User: The target is a bacterial RNA-binding protein.

Target sequence: MSSAKPLNQLIHQFLESIGIGGKIEENLAMVYWDSVVGKEISQHTNPFKIAEGILYVKVNDPVWRNELQFFKNEIIEKLNTKMGKHLVKDVKFY

Starting binder: MSDEDFKERRKRNAKMAKKIEEAQKKHEANKEKHMGKLFKLQKEAEEYDKQGKSIDGTEKKVKKAMKDFKKSIDKYKKKIEKILQ

Backbone model:
């Protein structure tokens, strides 16, 4: 068969390779945190790292640390919607 | 934790998020345009191939379109990096 097949493979490989990089995407998730969780949660939380899809968040109040466990899935959904991709898999509160 | 003012952090991050959203919107529009060009050329190559015609000209156009697409991505990346500074 013809040479069009290798060209289609080249296009596919190119489309898989393009992006802005994971480090920049990590920073976007942390920048979007405040807008996603709102003022009340924001003032008790500080996202400080994202690695392998896990967003690490320090919480300054033990009551909020426990409460935020129940909001986890909603927060993940909102963050991924803001970024337009499923980057955040989990959020861990410390 | 740092004695950093939460209020100032939130205002700074809100400004950055707004700028990033604007850049992201433009990027998505550019991405759609560049993707469309590549798919059009892909179909052109498939049609020429069916006719037994050479695809060397189309391949050259694809490589140029890929370079232009990559430049658009790099421009977006630099804009995001500047906002995050």
């Amino acid at each position: 068969m013809s040479s069009a097949k290798p060209l289609n493979q080249l296009i596919h490989q190119f489309l898989e390779s393009i992006g802005i990089g994971g480090k920049i995407e990590e920073n976007l998730a942390m920048v979007y945190w405040d807008s996603v969780v709102g003022k009340e949660i924001s003032q008790h939380t500080n996202p400080f790292k994202i690695a392998e899809g896990i967003l690490y968040v320090k919480v300054n109040d033990p009551v909020w640390r426990n409460e935020l466990q129940f909001f986890k899935n909603e927060i993940i959904e909102k963050l991924n919607t803001k970024m337009g991709k499923h980057l955040v898999k989990d959020v861990k509160f410390y | 934790m740092s004695d950093e003012d939460f209020k100032e952090r939130r205002k700074r991050n809100a400004k950055m998020a707004k700028k990033i959203e604007e850049a992201q919107k433009k990027h998505e529009a550019n991405k759609e345009k560049h993707m469309g060009k590549l798919f059009k050329l892909q179909k052109e190559a498939e049609e020429y191939d069916k006719q037994g015609k050479s695809i060397d000209g189309t391949e050259k156009k694809v490589k140029k379109a890929m370079k232009d697409f990559k430049k658009s991505i790099d421009k977006y990346k630099k804009k995001i990096e500047k906002i995050l500074q």

Advisor: All structures and effects on binding described here are computed predictions, not measurements.

User: What happens with Glu21Arg, Leu38Arg, Phe39Trp and Ile80Thr in the binder?

Advisor: This mutant is expected to hurt badly, and no reliable complex emerges. In the starting design, our reference, Glu21 forms a salt bridge with target Lys82, while Leu38 and Ile80 rest against target Phe14 and Ile24. Arginine could repel that lysine, and polar replacements may suit the hydrophobic patches poorly.

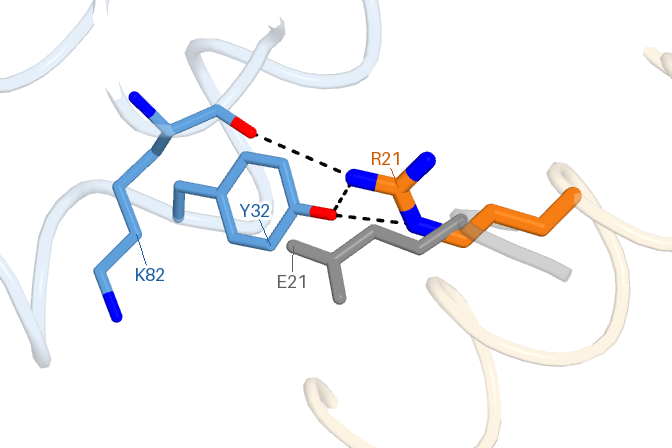
Glu21Arg beside target Tyr32 and Lys82, with the old side chain gray, the new one orange and target residues blue. Throughout, dashed lines are the polar contacts of just the one model drawn; the text counts only contacts that most of the models share.

User: And Met16Ile, Ile20Ala, Met35Lys and Ile73Val?

Advisor: The calculation favors them, making this the new reference. In the first helix, Ile16 and Lys35 retain contact with target Val31 and Leu15, while Ala20 only grazes target Leu28 and Tyr32. In the second, Val73 touches target Ile18 and Ile20 as well as Gly19. Smaller side chains may let the helices settle closer, though no single substitution can be credited.

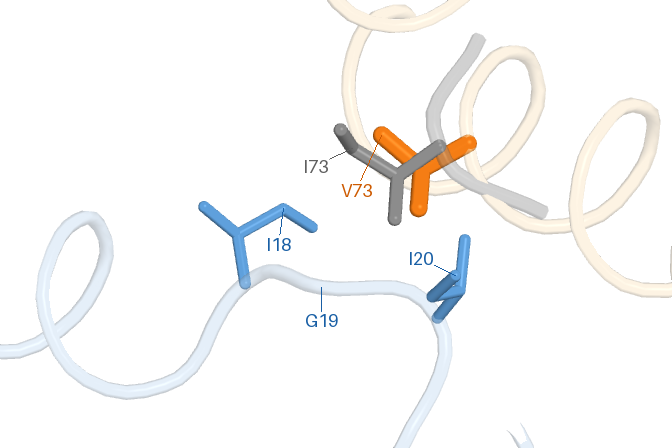
Ile73Val near target Ile18, Gly19 and Ile20.

User: What about Phe6Tyr alone?

Advisor: It is expected to hurt. The ring's contacts spread from target Gln43 to Lys39 and Ser42, but binder Glu21 loses its salt bridge and Gln24 its hydrogen bonds to target Tyr32 and the Met83 backbone. Accommodating the hydroxyl may disturb contacts farther along the helix.

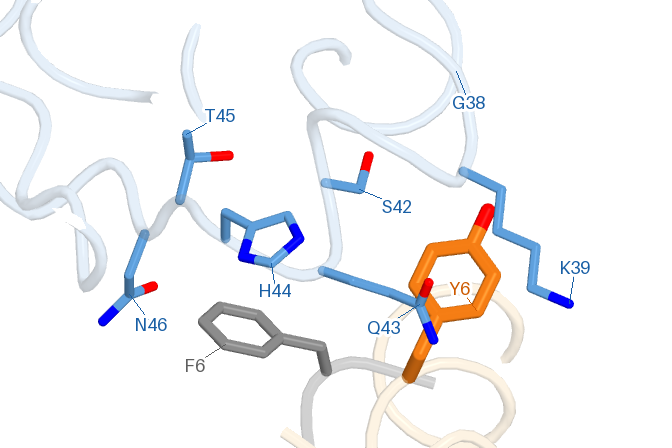
Phe6Tyr with target residues including Lys39, Ser42 and Gln43.

User: How do Ala17Phe, Asp49Pro, Glu59Asp and Glu81Asp fare?

Advisor: They are strongly disfavored, leaving no dependable binding geometry. Ala17 lies against target Tyr32, where phenylalanine may not fit. Proline could distort the first helix where Asp49 hydrogen-bonds to the backbone of target Ala4, and the shorter aspartates may fall short of target Leu7 and Ile24.

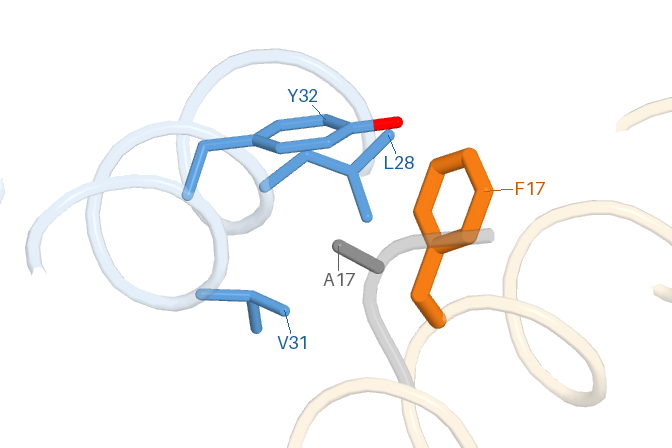
Ala17Phe beside target Leu28, Val31 and Tyr32.

User: Suppose we take Phe6Leu, Gln24Ala, Glu59Met and Met66Leu.

Advisor: A large loss is expected, and the binder's placement becomes uncertain. Alanine cannot make Gln24's hydrogen bonds, and branched leucine may fit target Leu10 and Phe14 less well than flexible Met66. Any of the four could contribute.

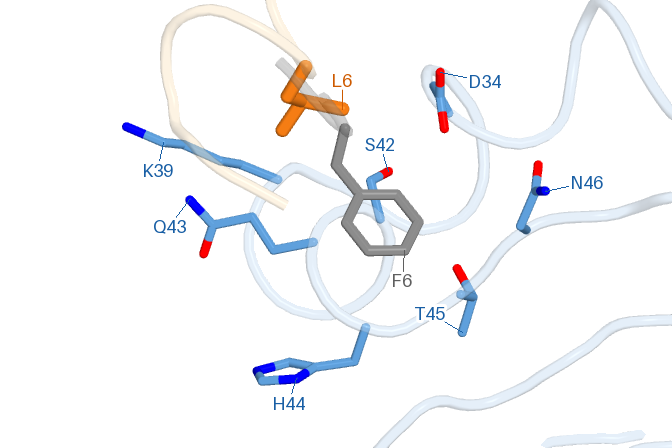
Phe6Leu with target residues including Ser42 and Gln43.

User: And Arg10Asn, Gln42Ile and Asp49Trp?

Advisor: These are also expected to hurt greatly, with no convincing complex. In the reference, Arg10 reaches target Lys39, Gln42 lies against target Asn8 and Ile11, and Asp49 bonds to target Ala4. The replacements may sacrifice reach, polarity and that hydrogen bond, respectively.

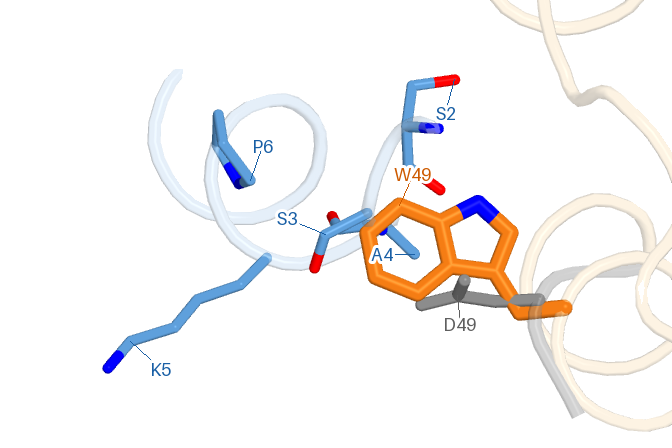
Asp49Trp, overlaid on the reference pose, near target Ser3 and Ala4.

User: What do Ala17Leu, Ala20Phe and Asp49Asn do?

Advisor: The calculation strongly disfavors them. Leu17 still meets target Tyr32 and Phe20 rests on target Leu28, but binder Ile16 and Glu21 lose their packing, suggesting that the added bulk props the helix away. Asn49 touches target Ala4 without the hydrogen bond.

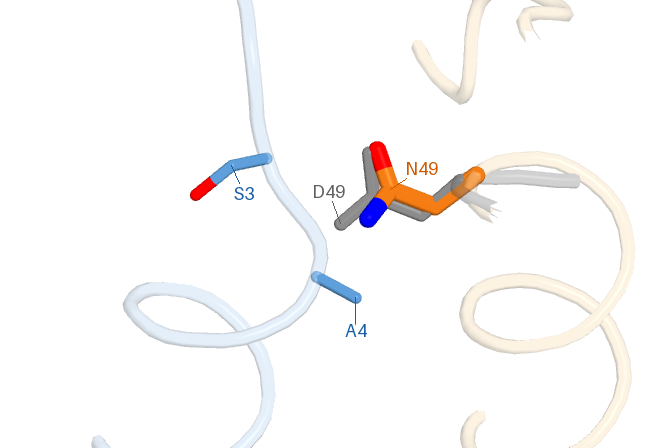
Asp49Asn near target Ser3 and Ala4, with the old binder overlaid on the new pose.

User: What about Glu22Lys?

Advisor: It is expected to help and becomes part of the reference. Neither side chain at this first-helix position touches the target consistently. Binder Gln24 gains a hydrogen bond to the backbone of target Lys82, and binder Tyr76 meets target Ile20 as His27 leaves it. The effect seems indirect, and the contacts do not establish its cause.

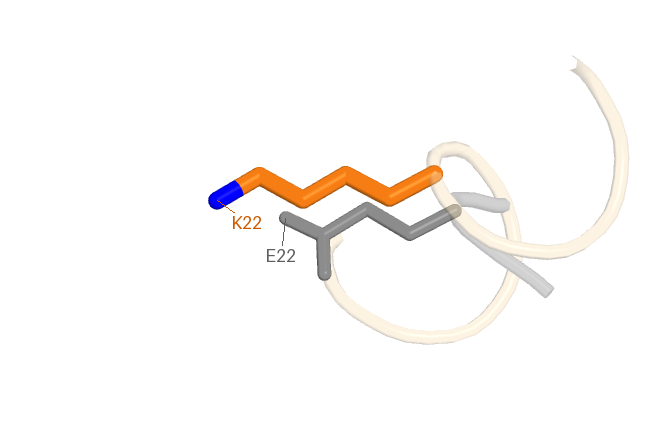
Glu22Lys, with no target residue close enough to draw.

User: And Asn13Thr?

Advisor: Essentially no change is expected, so the reference stands. Both residues lie against target Val31, which seems to accept either small polar neighbor. Binder Phe6 trades target Ser42 and Gln43 for His44 and Thr45 with no net benefit.

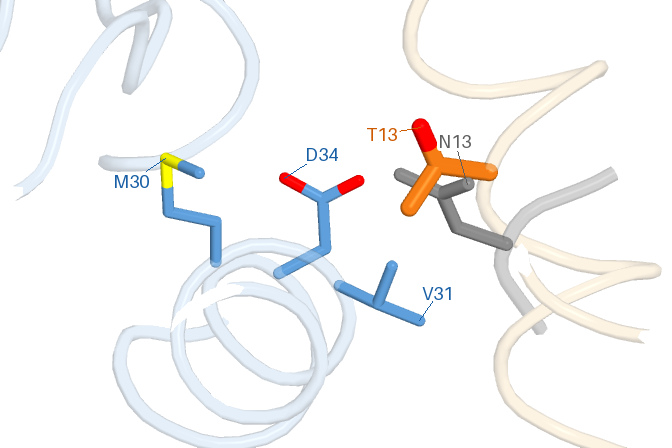
Asn13Thr beside target Met30, Val31 and Asp34.

User: How about Arg9Gln, Asn13Leu, Asp49Tyr and Glu81Ile?

Advisor: This mutant is heavily disfavored, and the binder shifts. Arg9 forms a salt bridge with target Asp34 and hydrogen bonds to target Asn46 and the Ser42 and Thr45 backbones, all of which glutamine loses. Leu13 moves to target Asn46 and Tyr49 disengages, while Ile81 stays on target Ile24. Losing polar anchors at both ends of the helix plausibly lets it slide.

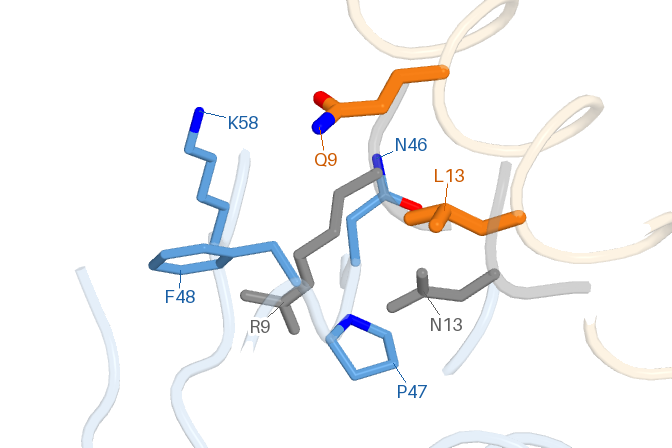
Arg9Gln and Asn13Leu near target Asn46, Phe48 and Lys58, with the old binder overlaid on the new pose.

User: What if Arg9Gln comes with Phe6Tyr, Glu46Asn and Glu59Met?

Advisor: That is expected to hurt severely, and no trustworthy pose is found. Arginine's charge is again missing beside target Asp34, and Tyr6 is already disfavored alone. The roles of the other two cannot be separated.

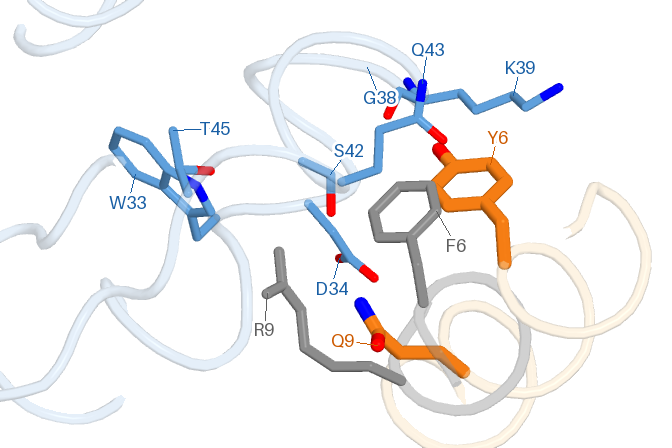
Phe6Tyr and Arg9Gln with target residues including Asp34, Ser42 and Gln43.

User: And Arg10Trp, Glu46Gln, Phe69Tyr and Lys70Tyr?

Advisor: They are disfavored. Trp10 covers target Asp34, Gly38, Lys39 and Ser42 but gives up arginine's hydrogen bond to Ser42, and Gln46 loses the bond to target Asn8. Tyr69 keeps phenylalanine's partners, while position 70 moves from target Ile18 to Phe14. Extra aromatic surface apparently does not repay the lost polar contacts.

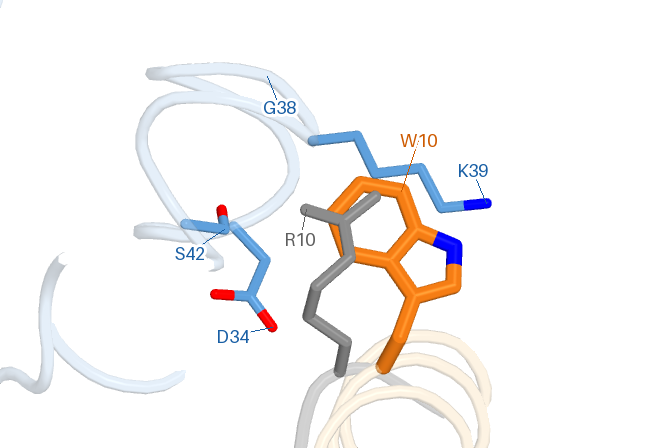
Arg10Trp against target Asp34, Gly38, Lys39 and Ser42.

User: What of Glu46Lys, Thr58Glu and Phe69Met?

Advisor: The calculation disfavors them sharply and yields no reliable arrangement. Lysine cannot accept a hydrogen bond from target Asn8 as Glu46 can, and methionine removes the ring lying on target Phe14 and Ile18. Either might matter, while Thr58 has no lasting target contact to lose.

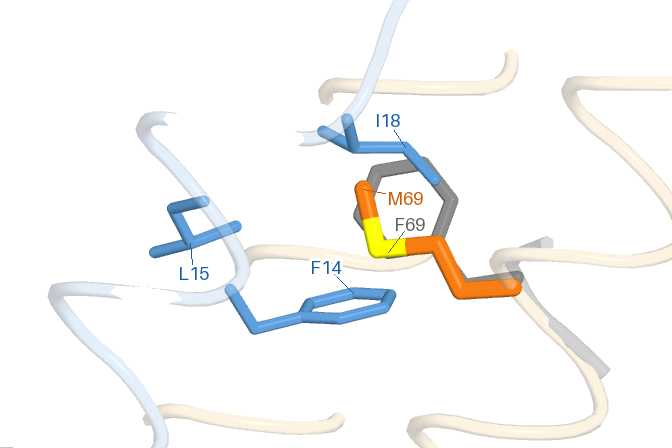
Phe69Met, overlaid on the reference pose, near target Phe14, Leu15 and Ile18.

User: And Lys35Met, Asp49Met, Met66Tyr and Glu81Ile?

Advisor: Together they are expected to hurt considerably. Met35 sits more fully on target Leu15 and Ile81 stays on target Ile24, but Met49 loses contact. Tyr66 leaves target Leu10 and Ile11 for Ile18 and a hydrogen bond to Ser17, retaining Phe14. Its ring may be too bulky here, as binder Leu38 also loses target Phe14.

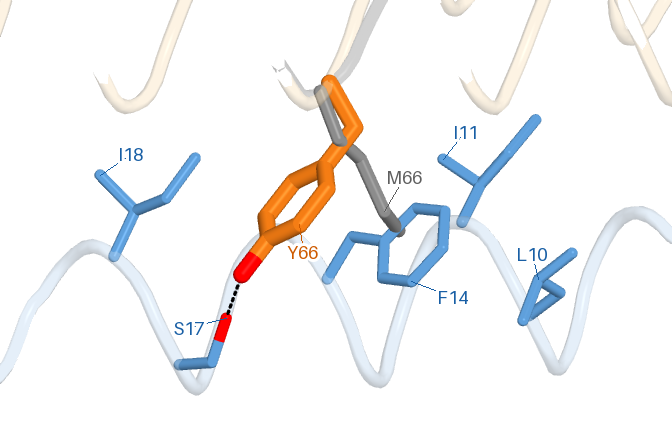
Met66Tyr among target Leu10, Ile11, Phe14, Ser17 and Ile18.

User: How do Glu21Gly, Asp49Phe, Glu59Lys and Glu81Ala compare?

Advisor: They are disfavored relative to the reference. Glycine removes the salt bridge to target Lys82, and Phe49 merely brushes target Ser2 instead of bonding to Ala4. Lys59 and Ala81 still touch target Leu7 and Ile24, so the first two are likelier causes.

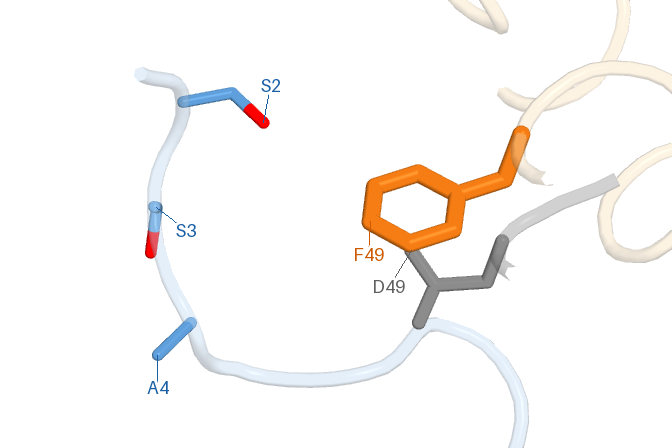
Asp49Phe near target Ser2, Ser3 and Ala4.

User: What about Phe39Tyr, Glu46Asn and Ile80Leu?

Advisor: This mutant is expected to help and becomes the reference. Tyr39 stays on target Leu15, Asn46 preserves the hydrogen bond to target Asn8, and Leu80 keeps target Ile24 while losing Leu28. That bond evidently needs no negative charge, but these contacts do not explain the gain.

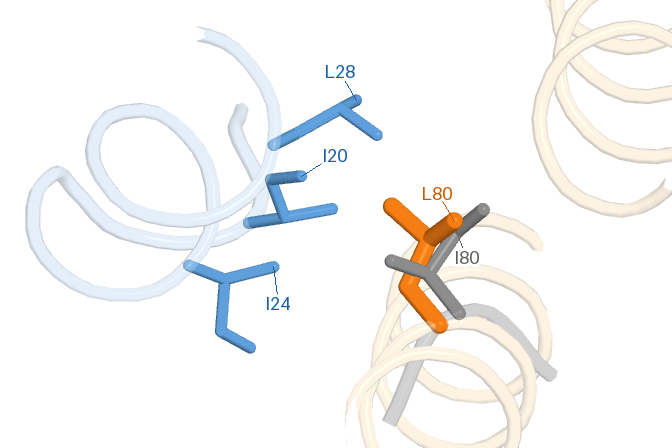
Ile80Leu near target Ile20, Ile24 and Leu28.

User: And Leu84Pro?

Advisor: It is strongly disfavored. Leu84, at the end of the second helix, rests on target Val31, whereas proline makes no stable contact. Binder Glu21 also loses packing against target Lys82. Proline probably both removes a hydrophobic contact and unsettles the helix end.

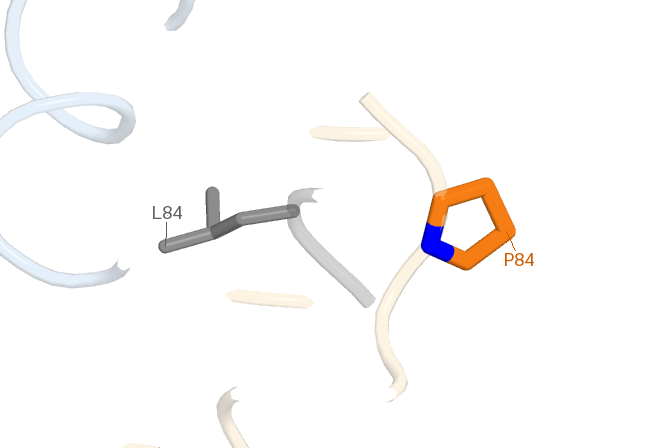
Leu84Pro, with the old binder overlaid on the new pose and no target residue close enough to draw.

User: Which design comes out best, and what does this target want?

Advisor: The best carries Met16Ile, Ile20Ala, Glu22Lys, Met35Lys, Phe39Tyr, Glu46Asn, Ile73Val and Ile80Leu. It is strongly favored over the start, with a confidently predicted interface.

Final binder: MSDEDFKERRKRNAKIAKKAEKAQKKHEANKEKHKGKLYKLQKEANEYDKQGKSIDGTEKKVKKAMKDFKKSVDKYKKKLEKILQ

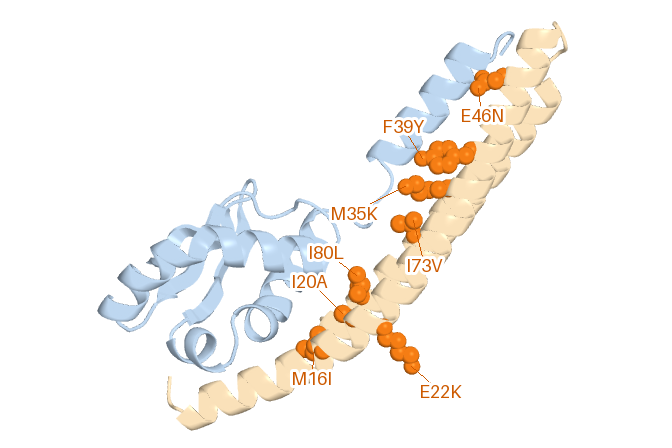
The final complex, with the target pale blue, the binder pale orange and side chains that differ from the start as orange spheres.

The predictions favor polar anchors along the binder's first helix: Arg9 for target Asp34, Arg10 for Ser42, Glu21 for Lys82, Gln24 for Tyr32, Asn46 for Asn8 and Asp49 for the Ala4 backbone. They favor small residues at binder positions 17 and 20, facing target Tyr32.

They also favor hydrophobic coverage, with binder Leu38, Val62, Met66, Phe69 and Val73 over the target stretch from Leu7 to Ile18, Leu80 on target Ile24, and Ile16 and Leu84 on target Val31.

The clearest substitutions to avoid are Phe6Tyr and Leu84Pro, each disfavored alone. Removing the salt bridges, replacing Asp49 and adding bulk at 17, 20 or 66 also look unfavorable, though that evidence comes only from combined substitutions.